# Reading the interface between a nanobody and a MarR family regulator

The target, a MarR family DNA-binding transcriptional regulator from Prosthecobacter: MNLQIEIIRILREAVGHPLLLSVLRAQVDVRVRPRPLKAVVDDALSNLSAKGYIIESPNELDDADPYYQLDEKGEAFAAKQRL

The starting nanobody: QVQLQESGGGLVQAGGSLRLSCAASGSISSIVAMGWYRQAPGKEREFVAGISRSGRPRYADSVKGRFTISRDNDTVYLQMNSLKPEDTAVYYCAALSEDESYPGDSELYWGQGTQVTVSS

Computed backbone of the complex, before any changes:
Amino acid sequence: MNLQIEIIRILREAVGHPLLLSVLRAQVDVRVRPRPLKAVVDDALSNLSAKGYIIESPNELDDADPYYQLDEKGEAFAAKQRL
Amino acid sequence: QVQLQESGGGLVQAGGSLRLSCAASGSISSIVAMGWYRQAPGKEREFVAGISRSGRPRYADSVKGRFTISRDNDTVYLQMNSLKPEDTAVYYCAALSEDESYPGDSELYWGQGTQVTVSS
């Protein structure tokens, strides 16, 4: 299973609501087999952000748990792939 | 739903101390972080301090070293030392909850506020 595609799928299912990183990790842990290492998930998030597919937003109350949501490019990709 | 009840505000002279408390009730198991914001007259509400479920604190630069946030179960505290007139504001407790609409969706709840007035 392609981890970056699953991350996009999870974020699309949130229907425009930003998800906390902690929530996103929990969803990945439920859906992706074999269970990816945290570093692999972190690398995937970094790559998706650098490519313009997702946006990270700050969480003022806990800066270790930011929000993620699809950017315009990520929404377009998800639509094209019928996610 | 989460309900927040603040207490501990008041009038204090510059250099003094106050301790704010915020008790959470309702769906408290869903709270992943709590903290304090403040709003002075004519200004936007600003972040003061936050604390995660695991107890990790975070502070705005303007209060670092003077304020200490702590958590005991469903109650969060803000110890405010070396108070200055510019700390005068209404202080609001905030709680970040992750249940409601979607699994993993989050919502920010607010208390009614407590006035802190620091006189010179």

The site on the target includes a loop from Asn59 to Ala64, another bearing His17, Leu19 and Leu20, nearby helices and the strand residue Tyr67. All structures and binding effects here are computed estimates, untested by experiment. Substitutions are always in the nanobody, whose numbering is sequential rather than following an antibody scheme. Each mutant is built on the running best and compared with it.

## 1. Mutant Y102I

Would you keep the Y102I mutant or drop it?

Prediction: Either way; binding barely shifts. In CDR3, Tyr102 packs against the target's His17, while isoleucine finds no lasting partner. That ring contact seems dispensable here. The starting design remains the running best.

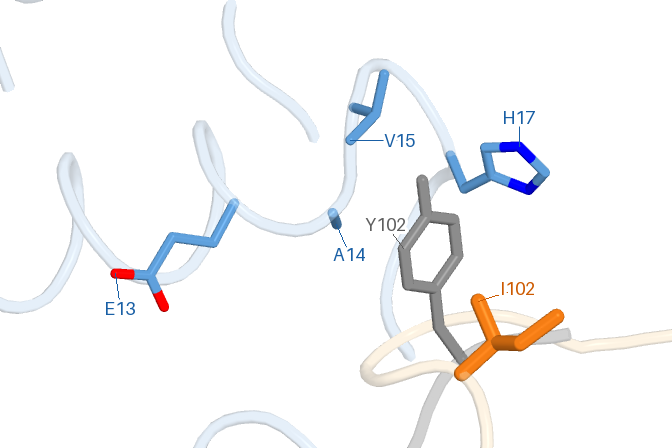
Y102I near target Glu13, Ala14, Val15 and His17, with the old side chain gray, the new one orange and target residues blue. Each close-up shows one of several predicted models, with close polar atoms joined by dashes; the text counts only contacts that most of the models share.

## 2. Mutant L96V with G104F

Is L96V with G104F affinity-enhancing, affinity-reducing or affinity-neutral?

Prediction: Affinity-reducing. In CDR3, Leu96 rests on the target's Leu20, and Gly104 grazes its Leu19 and Val23. The mutant cannot be placed reliably, so its contacts are unknown. Either the shorter valine or the bulky phenylalanine could be responsible, and neither is kept.

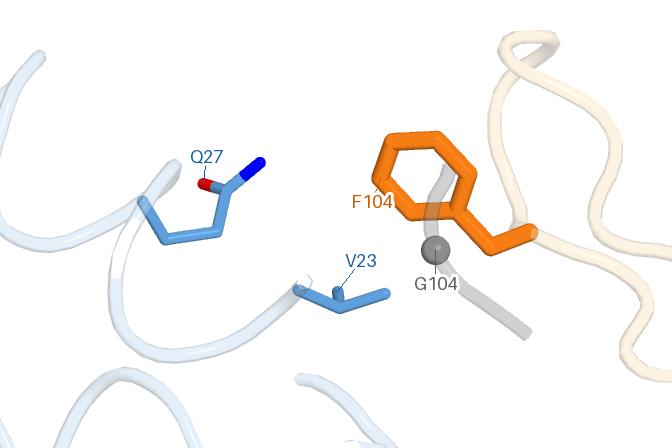
G104F laid onto the earlier design's pose, near target Val23 and Gln27.

## 3. Mutant R56Y

How would you classify the effect of R56Y on affinity?

Prediction: Detrimental. Arg56 in CDR2 forms salt bridges with the target's Asp62 and Asp63. Uncharged tyrosine cannot replace them, which probably explains why no dependable binding mode emerges. Arginine stays.

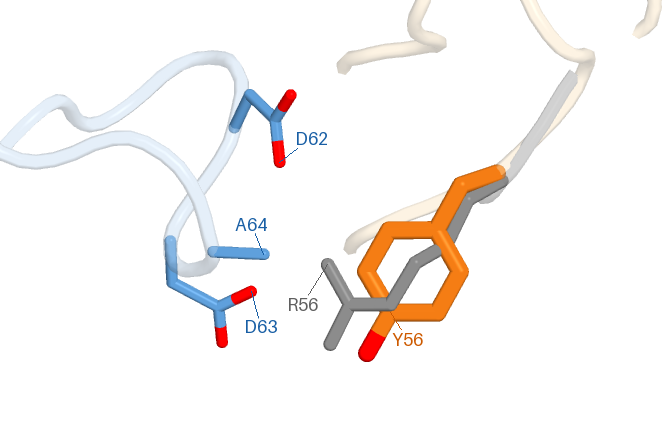
R56Y overlaid on the earlier pose, beside target Asp62, Asp63 and Ala64.

## 4. Mutant E100Y with S106V

Would dropping E100Y with S106V mean missing a better binder?

Prediction: No, it binds about the same. CDR3 position 100 has no persistent target contact as glutamate or tyrosine. Ser106 only brushes the target's Leu20 and Tyr67, whereas valine packs on Leu20. This nonpolar contact brings the pair no clear gain, and the running best stands.

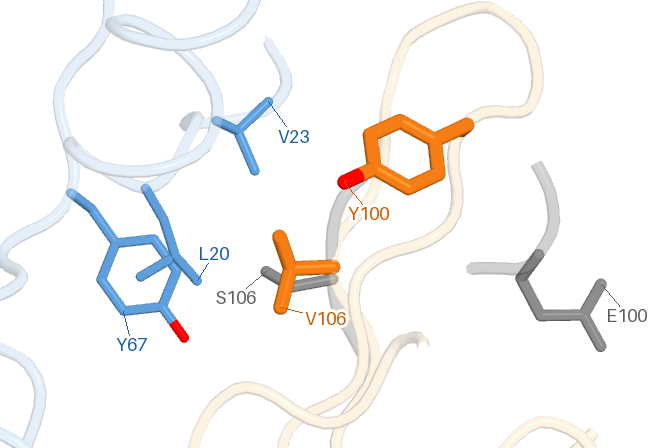
S106V and E100Y, with target Leu20, Val23 and Tyr67.

## 5. Mutant I51W with L96I

Keep or drop I51W with L96I?

Prediction: Drop it; binding suffers. Ile51 in CDR2 lightly touches the target's Leu61, and Leu96 meets the target's Leu20. The mutant's placement is uncertain. Tryptophan's bulk or isoleucine's branching near the backbone may spoil the fit, but their effects cannot be separated.

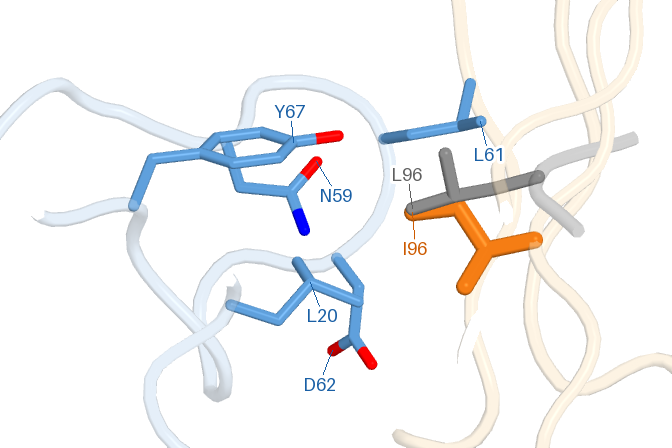
L96I among target Leu20, Asn59, Leu61 and Tyr67.

## 6. Mutant V32I with S106G

Which affinity category fits V32I with S106G?

Prediction: Affinity-reducing. Val32 in CDR1 and Ser106 in CDR3 both skim the target's Leu20, and Ser106 also skims its Tyr67. The mutant has no trustworthy pose, and such faint original contacts do not explain the loss. Both substitutions are left behind.

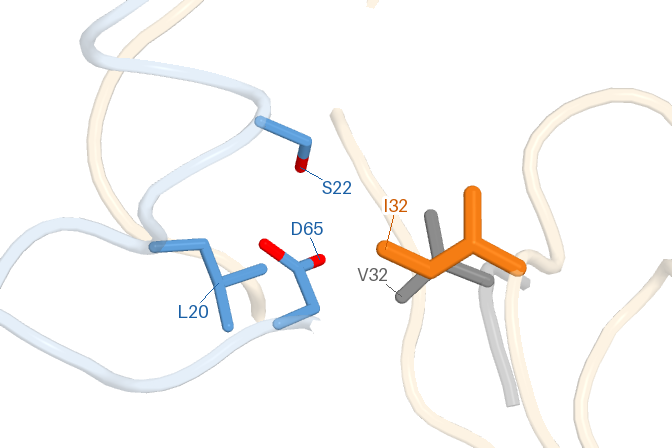
V32I near target Leu20, Ser22 and Asp65.

## 7. Mutant D105R

Is D105R enhancing, neutral or detrimental at the interface?

Prediction: Enhancing. Asp105 in CDR3 packs against the target's His17. Arginine preserves that packing and adds a hydrogen bond to the histidine, plausibly thanks to its longer reach and hydrogen-donating tip. D105R becomes the running best.

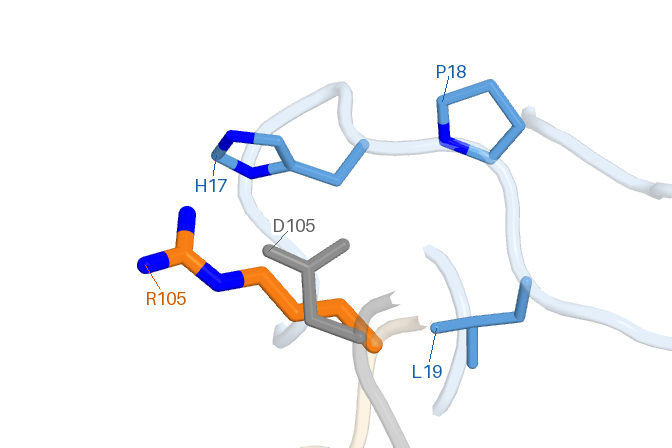
D105R beside target His17, Pro18 and Leu19.

## 8. Mutant G35V with R58Y

If G35V with R58Y leaves the panel, is a better binder lost?

Prediction: No, drop it; binding declines sharply. Gly35, by CDR1, just reaches the target's Leu61. Arg58 in CDR2 hydrogen-bonds to the backbone of the target's Glu60, and packs and forms a salt bridge with its Asp63. No credible pose remains. Crowding at 35, disrupted bonding at 58, or both could be the cause.

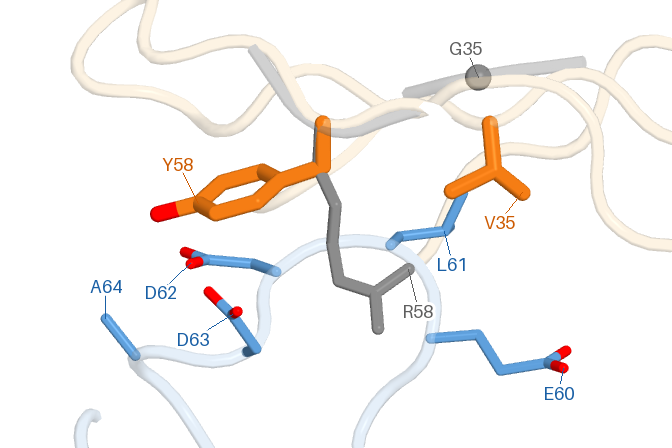
R58Y and G35V laid onto the earlier pose, along target Glu60 to Ala64.

## 9. Mutant L96W

Would you hold on to L96W or let it go?

Prediction: Let it go; binding suffers badly. Leu96 sits against the target's Leu20, but with tryptophan the complex cannot be modeled confidently. Both side chains are hydrophobic, so the likely problem is the size and shape of the rigid ring.

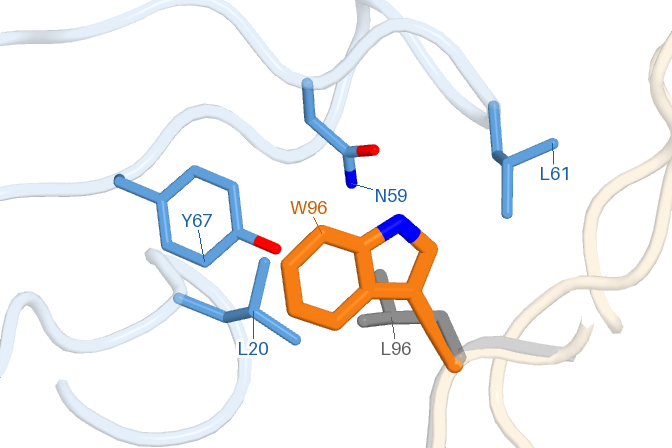
L96W overlaid on the earlier pose, among target Leu20, Asn59, Leu61 and Tyr67.

## 10. Mutant S52D with R105N

Does S52D with R105N raise affinity, reduce it or leave it alone?

Prediction: It reduces affinity greatly. Ser52 in CDR2 packs on the target's Asp62, so aspartate may bring like charges together. Asparagine may be too short to maintain Arg105's hydrogen bond with the target's His17. Without a reliable pose or separate mutants, the blame cannot be divided. Neither is kept.

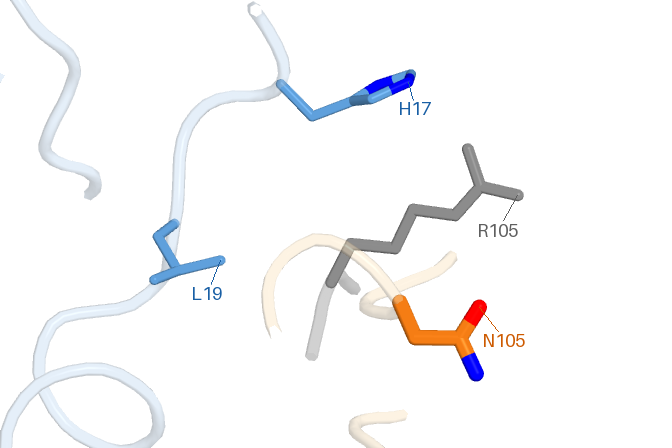
R105N beside target His17 and Leu19.

## 11. Mutant G35D

How should the effect of G35D on affinity be classed?

Prediction: Strongly detrimental. Gly35 makes only glancing contact with the target's Leu61, and the aspartate mutant finds no convincing binding mode. Added bulk and charge probably suit this hydrophobic neighbor poorly. Glycine stays.

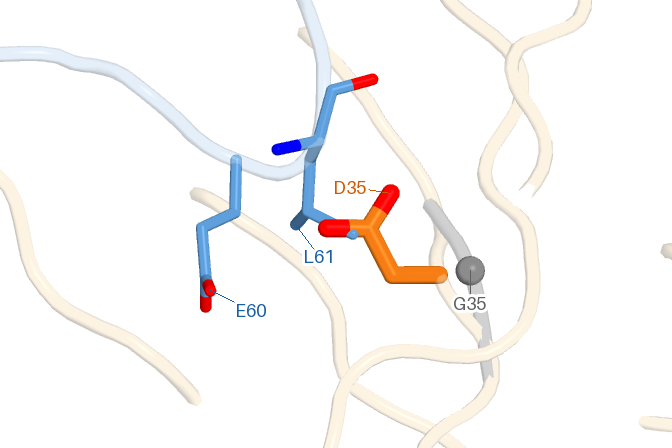
G35D laid onto the earlier pose, near target Glu60 and Leu61.

## 12. Mutant G35R

Would skipping G35R mean overlooking a better binder?

Prediction: No, skip it; binding falls steeply, and the pose is again uncertain. Negative, positive and nonpolar replacements have now all accompanied large predicted losses, though valine had a partner substitution. This suggests that Gly35 matters by leaving room for the target's Leu61.

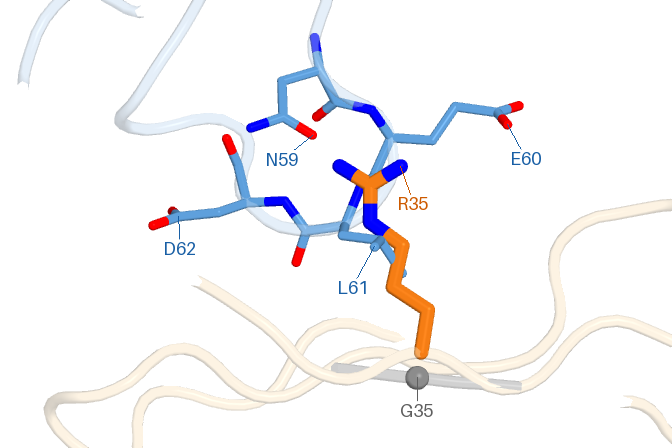
G35R overlaid on the earlier pose, near target Asn59 to Asp62.

## 13. Mutant R56Y

With Arg105 now in place, would you keep R56Y or drop it?

Prediction: Drop it; binding suffers severely. Tyrosine again removes the charge that pairs with the target's Asp62 and Asp63, and the nanobody has no secure placement. The added CDR3 hydrogen bond apparently cannot compensate.

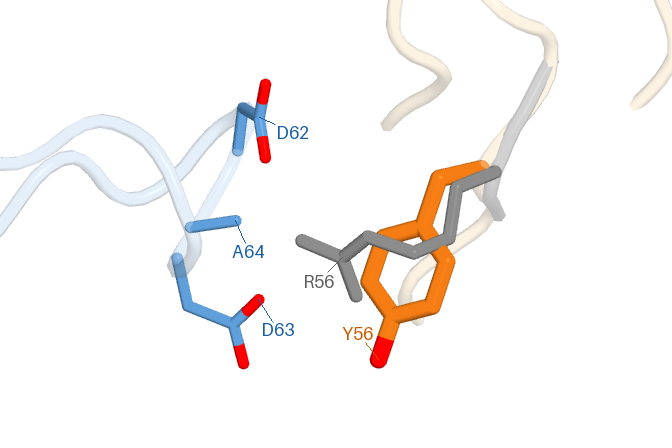
R56Y laid onto the earlier pose, beside target Asp62, Asp63 and Ala64.

## 14. Mutant L96V

On its own, is L96V affinity-enhancing, affinity-reducing or affinity-neutral?

Prediction: Affinity-reducing. Like leucine, valine packs on the target's Leu20, and it also meets the target's Leu61, so the contacts do not explain the decline. Given the valine, isoleucine and tryptophan mutants, leucine's particular shape may simply fit best. Leu96 stays.

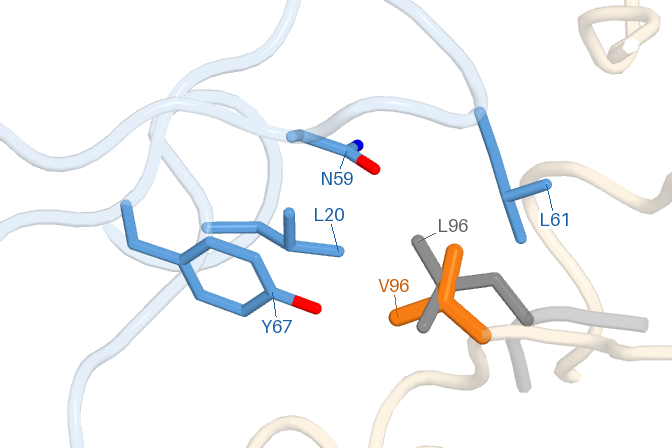
L96V among target Leu20, Asn59, Leu61 and Tyr67.

## 15. Mutant G50D

Would you class G50D as enhancing, neutral or detrimental?

Prediction: Highly detrimental. Gly50 in CDR2 lies at the edge of the target's Leu61, and the mutant has no well-defined pose. Aspartate may crowd that leucine or repel the acidic residues flanking it. Glycine is retained.

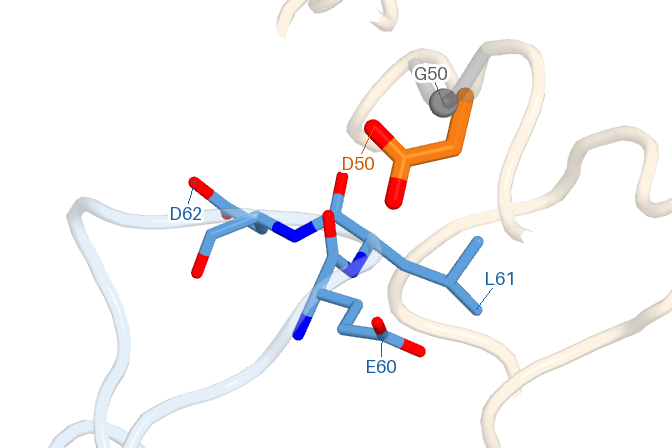
G50D overlaid on the earlier pose, near target Glu60, Leu61 and Asp62.

## 16. Mutant G104R with S106V

Would passing over G104R with S106V mean missing a better binder?

Prediction: Yes, keep it; it binds better. Gly104 grazes the target's Leu19 and Val23, while arginine grazes its Leu19 and Gln27. Ser106 already packs on the target's Leu20 in this background, and valine does too, perhaps as a better nonpolar match. These modest changes do not clearly explain the gain, and neither is tested alone. The pair enters the running best.

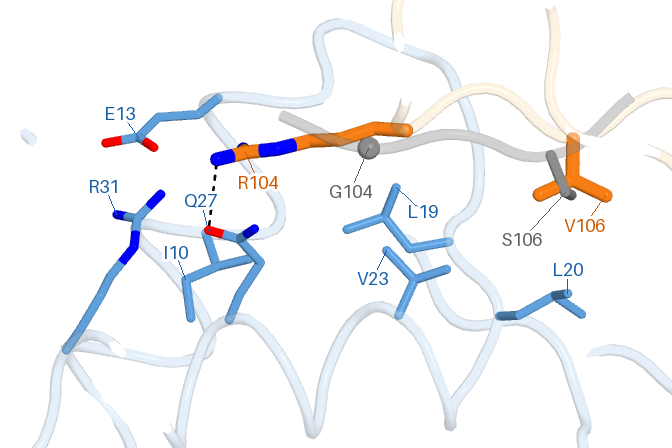
G104R and S106V, with target Leu19, Leu20, Val23 and Gln27.

## 17. Mutant R58N

Is R58N one to keep or one to drop?

Prediction: Keep it; binding improves. Asparagine retains Arg58's hydrogen bond to the target's Glu60 backbone and its packing on Asp63, while giving up the Asp63 salt bridge and the packing on Glu60. Elsewhere, the nanobody's Ile51 gains a backbone-to-backbone hydrogen bond with the target's Leu61, and its Tyr102 now packs on the target's Gln27. The compact amide may let the partners settle together more snugly. This mutant becomes the running best.

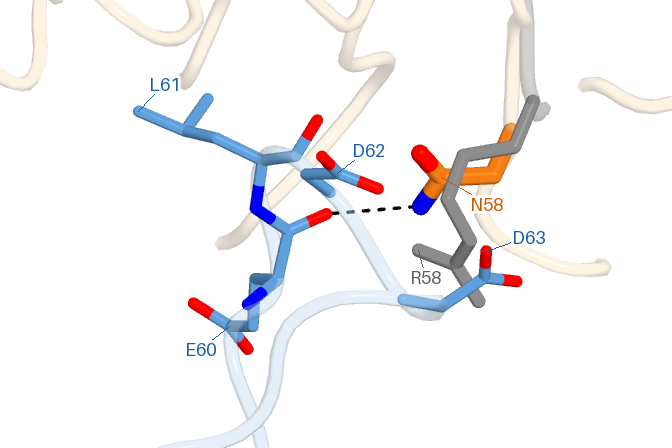
R58N beside target Glu60, Leu61, Asp62 and Asp63.

## 18. Mutant E98V with P103F

How would you categorize the affinity effect of E98V with P103F?

Prediction: Affinity-reducing. In CDR3, valine turns Glu98's light touch on the target's Val23 into packing. However, Pro103 packs on the target's Glu13, Leu19 and Gln27, whereas phenylalanine only brushes its Leu19 and Val23. The nanobody's Tyr102 also loses its hydrogen bond and packing with Gln27. These losses seem to outweigh the gain, and the pair is discarded.

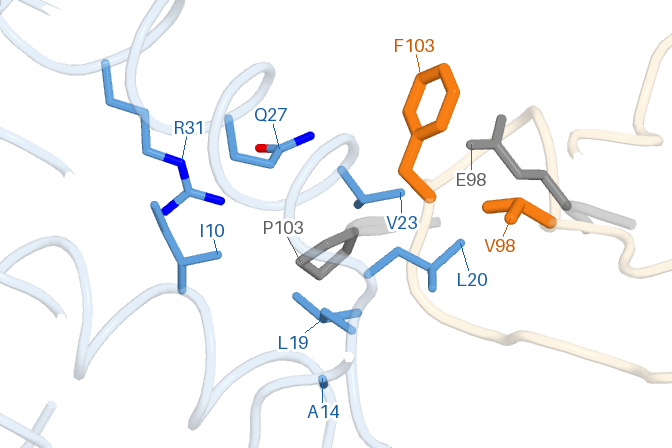
P103F and E98V, with target Leu19, Val23 and Gln27.

## 19. Mutant P103F

Alone, is P103F enhancing, neutral or detrimental?

Prediction: Detrimental. Phenylalanine keeps proline's packing on the target's Glu13, Leu19 and Gln27 and also reaches its Ala14, so lost contacts are not the explanation. Proline may help by stiffening CDR3, which would fit both mutants at this position. Pro103 stays.

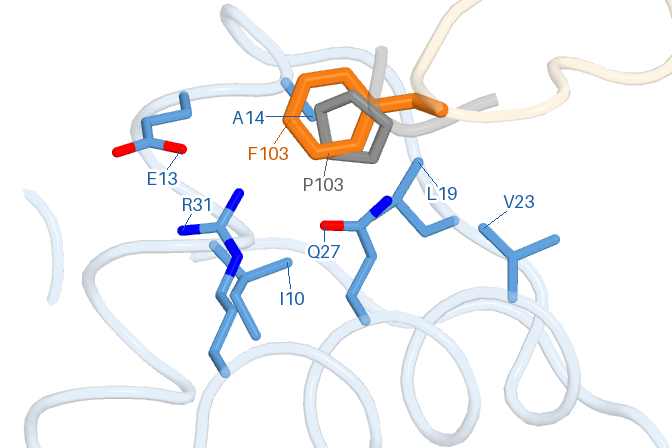
P103F among target Glu13, Ala14, Leu19 and Gln27.

## What does this target want from a binder?

The best design overall carries R58N, G104R, D105R and S106V: QVQLQESGGGLVQAGGSLRLSCAASGSISSIVAMGWYRQAPGKEREFVAGISRSGRPNYADSVKGRFTISRDNDTVYLQMNSLKPEDTAVYYCAALSEDESYPRRVELYWGQGTQVTVSS

It is predicted to bind far better than the starting nanobody, though confidence in its modeled interface is only moderate.

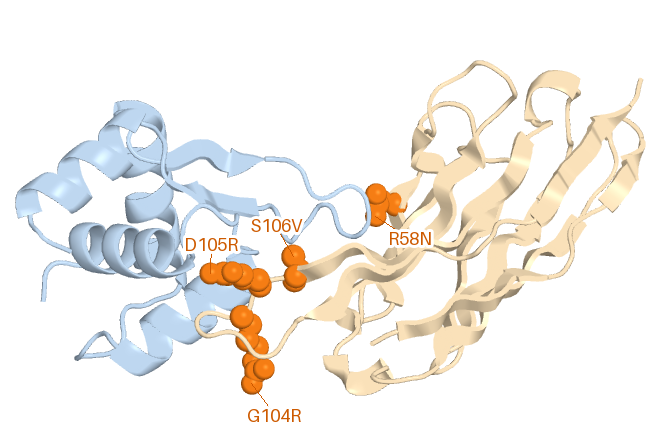
The final complex, with the target pale blue, the nanobody pale orange and side chains that differ from the start as orange spheres.

Around the target's Leu61, the predictions favor a close fit: nanobody Ala33, Tyr37 and Phe47 pack against it, Ile51 bonds to its backbone, and glycines at 35 and 50 appear to leave it room. For the acidic residues alongside, they favor positive Arg56 and small, neutral Ser52 at Asp62, with Tyr37 and compact, polar Asn58 hydrogen-bonding to Glu60.

In CDR3, they favor leucine at 96 against the target's Leu20, proline at 103 against its Glu13, Leu19 and Gln27, and a long hydrogen-bonding arginine at 105 for its His17. Arg104 and Val106 are supported as a pair, with the valine packing on the target's Leu20 and Tyr67. Tyr102 bonds to the target's Gln27 in the final model, although it seems dispensable in the starting design.

The predictions argue against adding side chains at 35 or 50, removing the charge at 56, reshaping Leu96 or swapping Pro103 for phenylalanine. Acidic residues facing the target's Glu60 to Asp63 also look risky, and extra hydrophobic contact alone does not reliably improve predicted binding.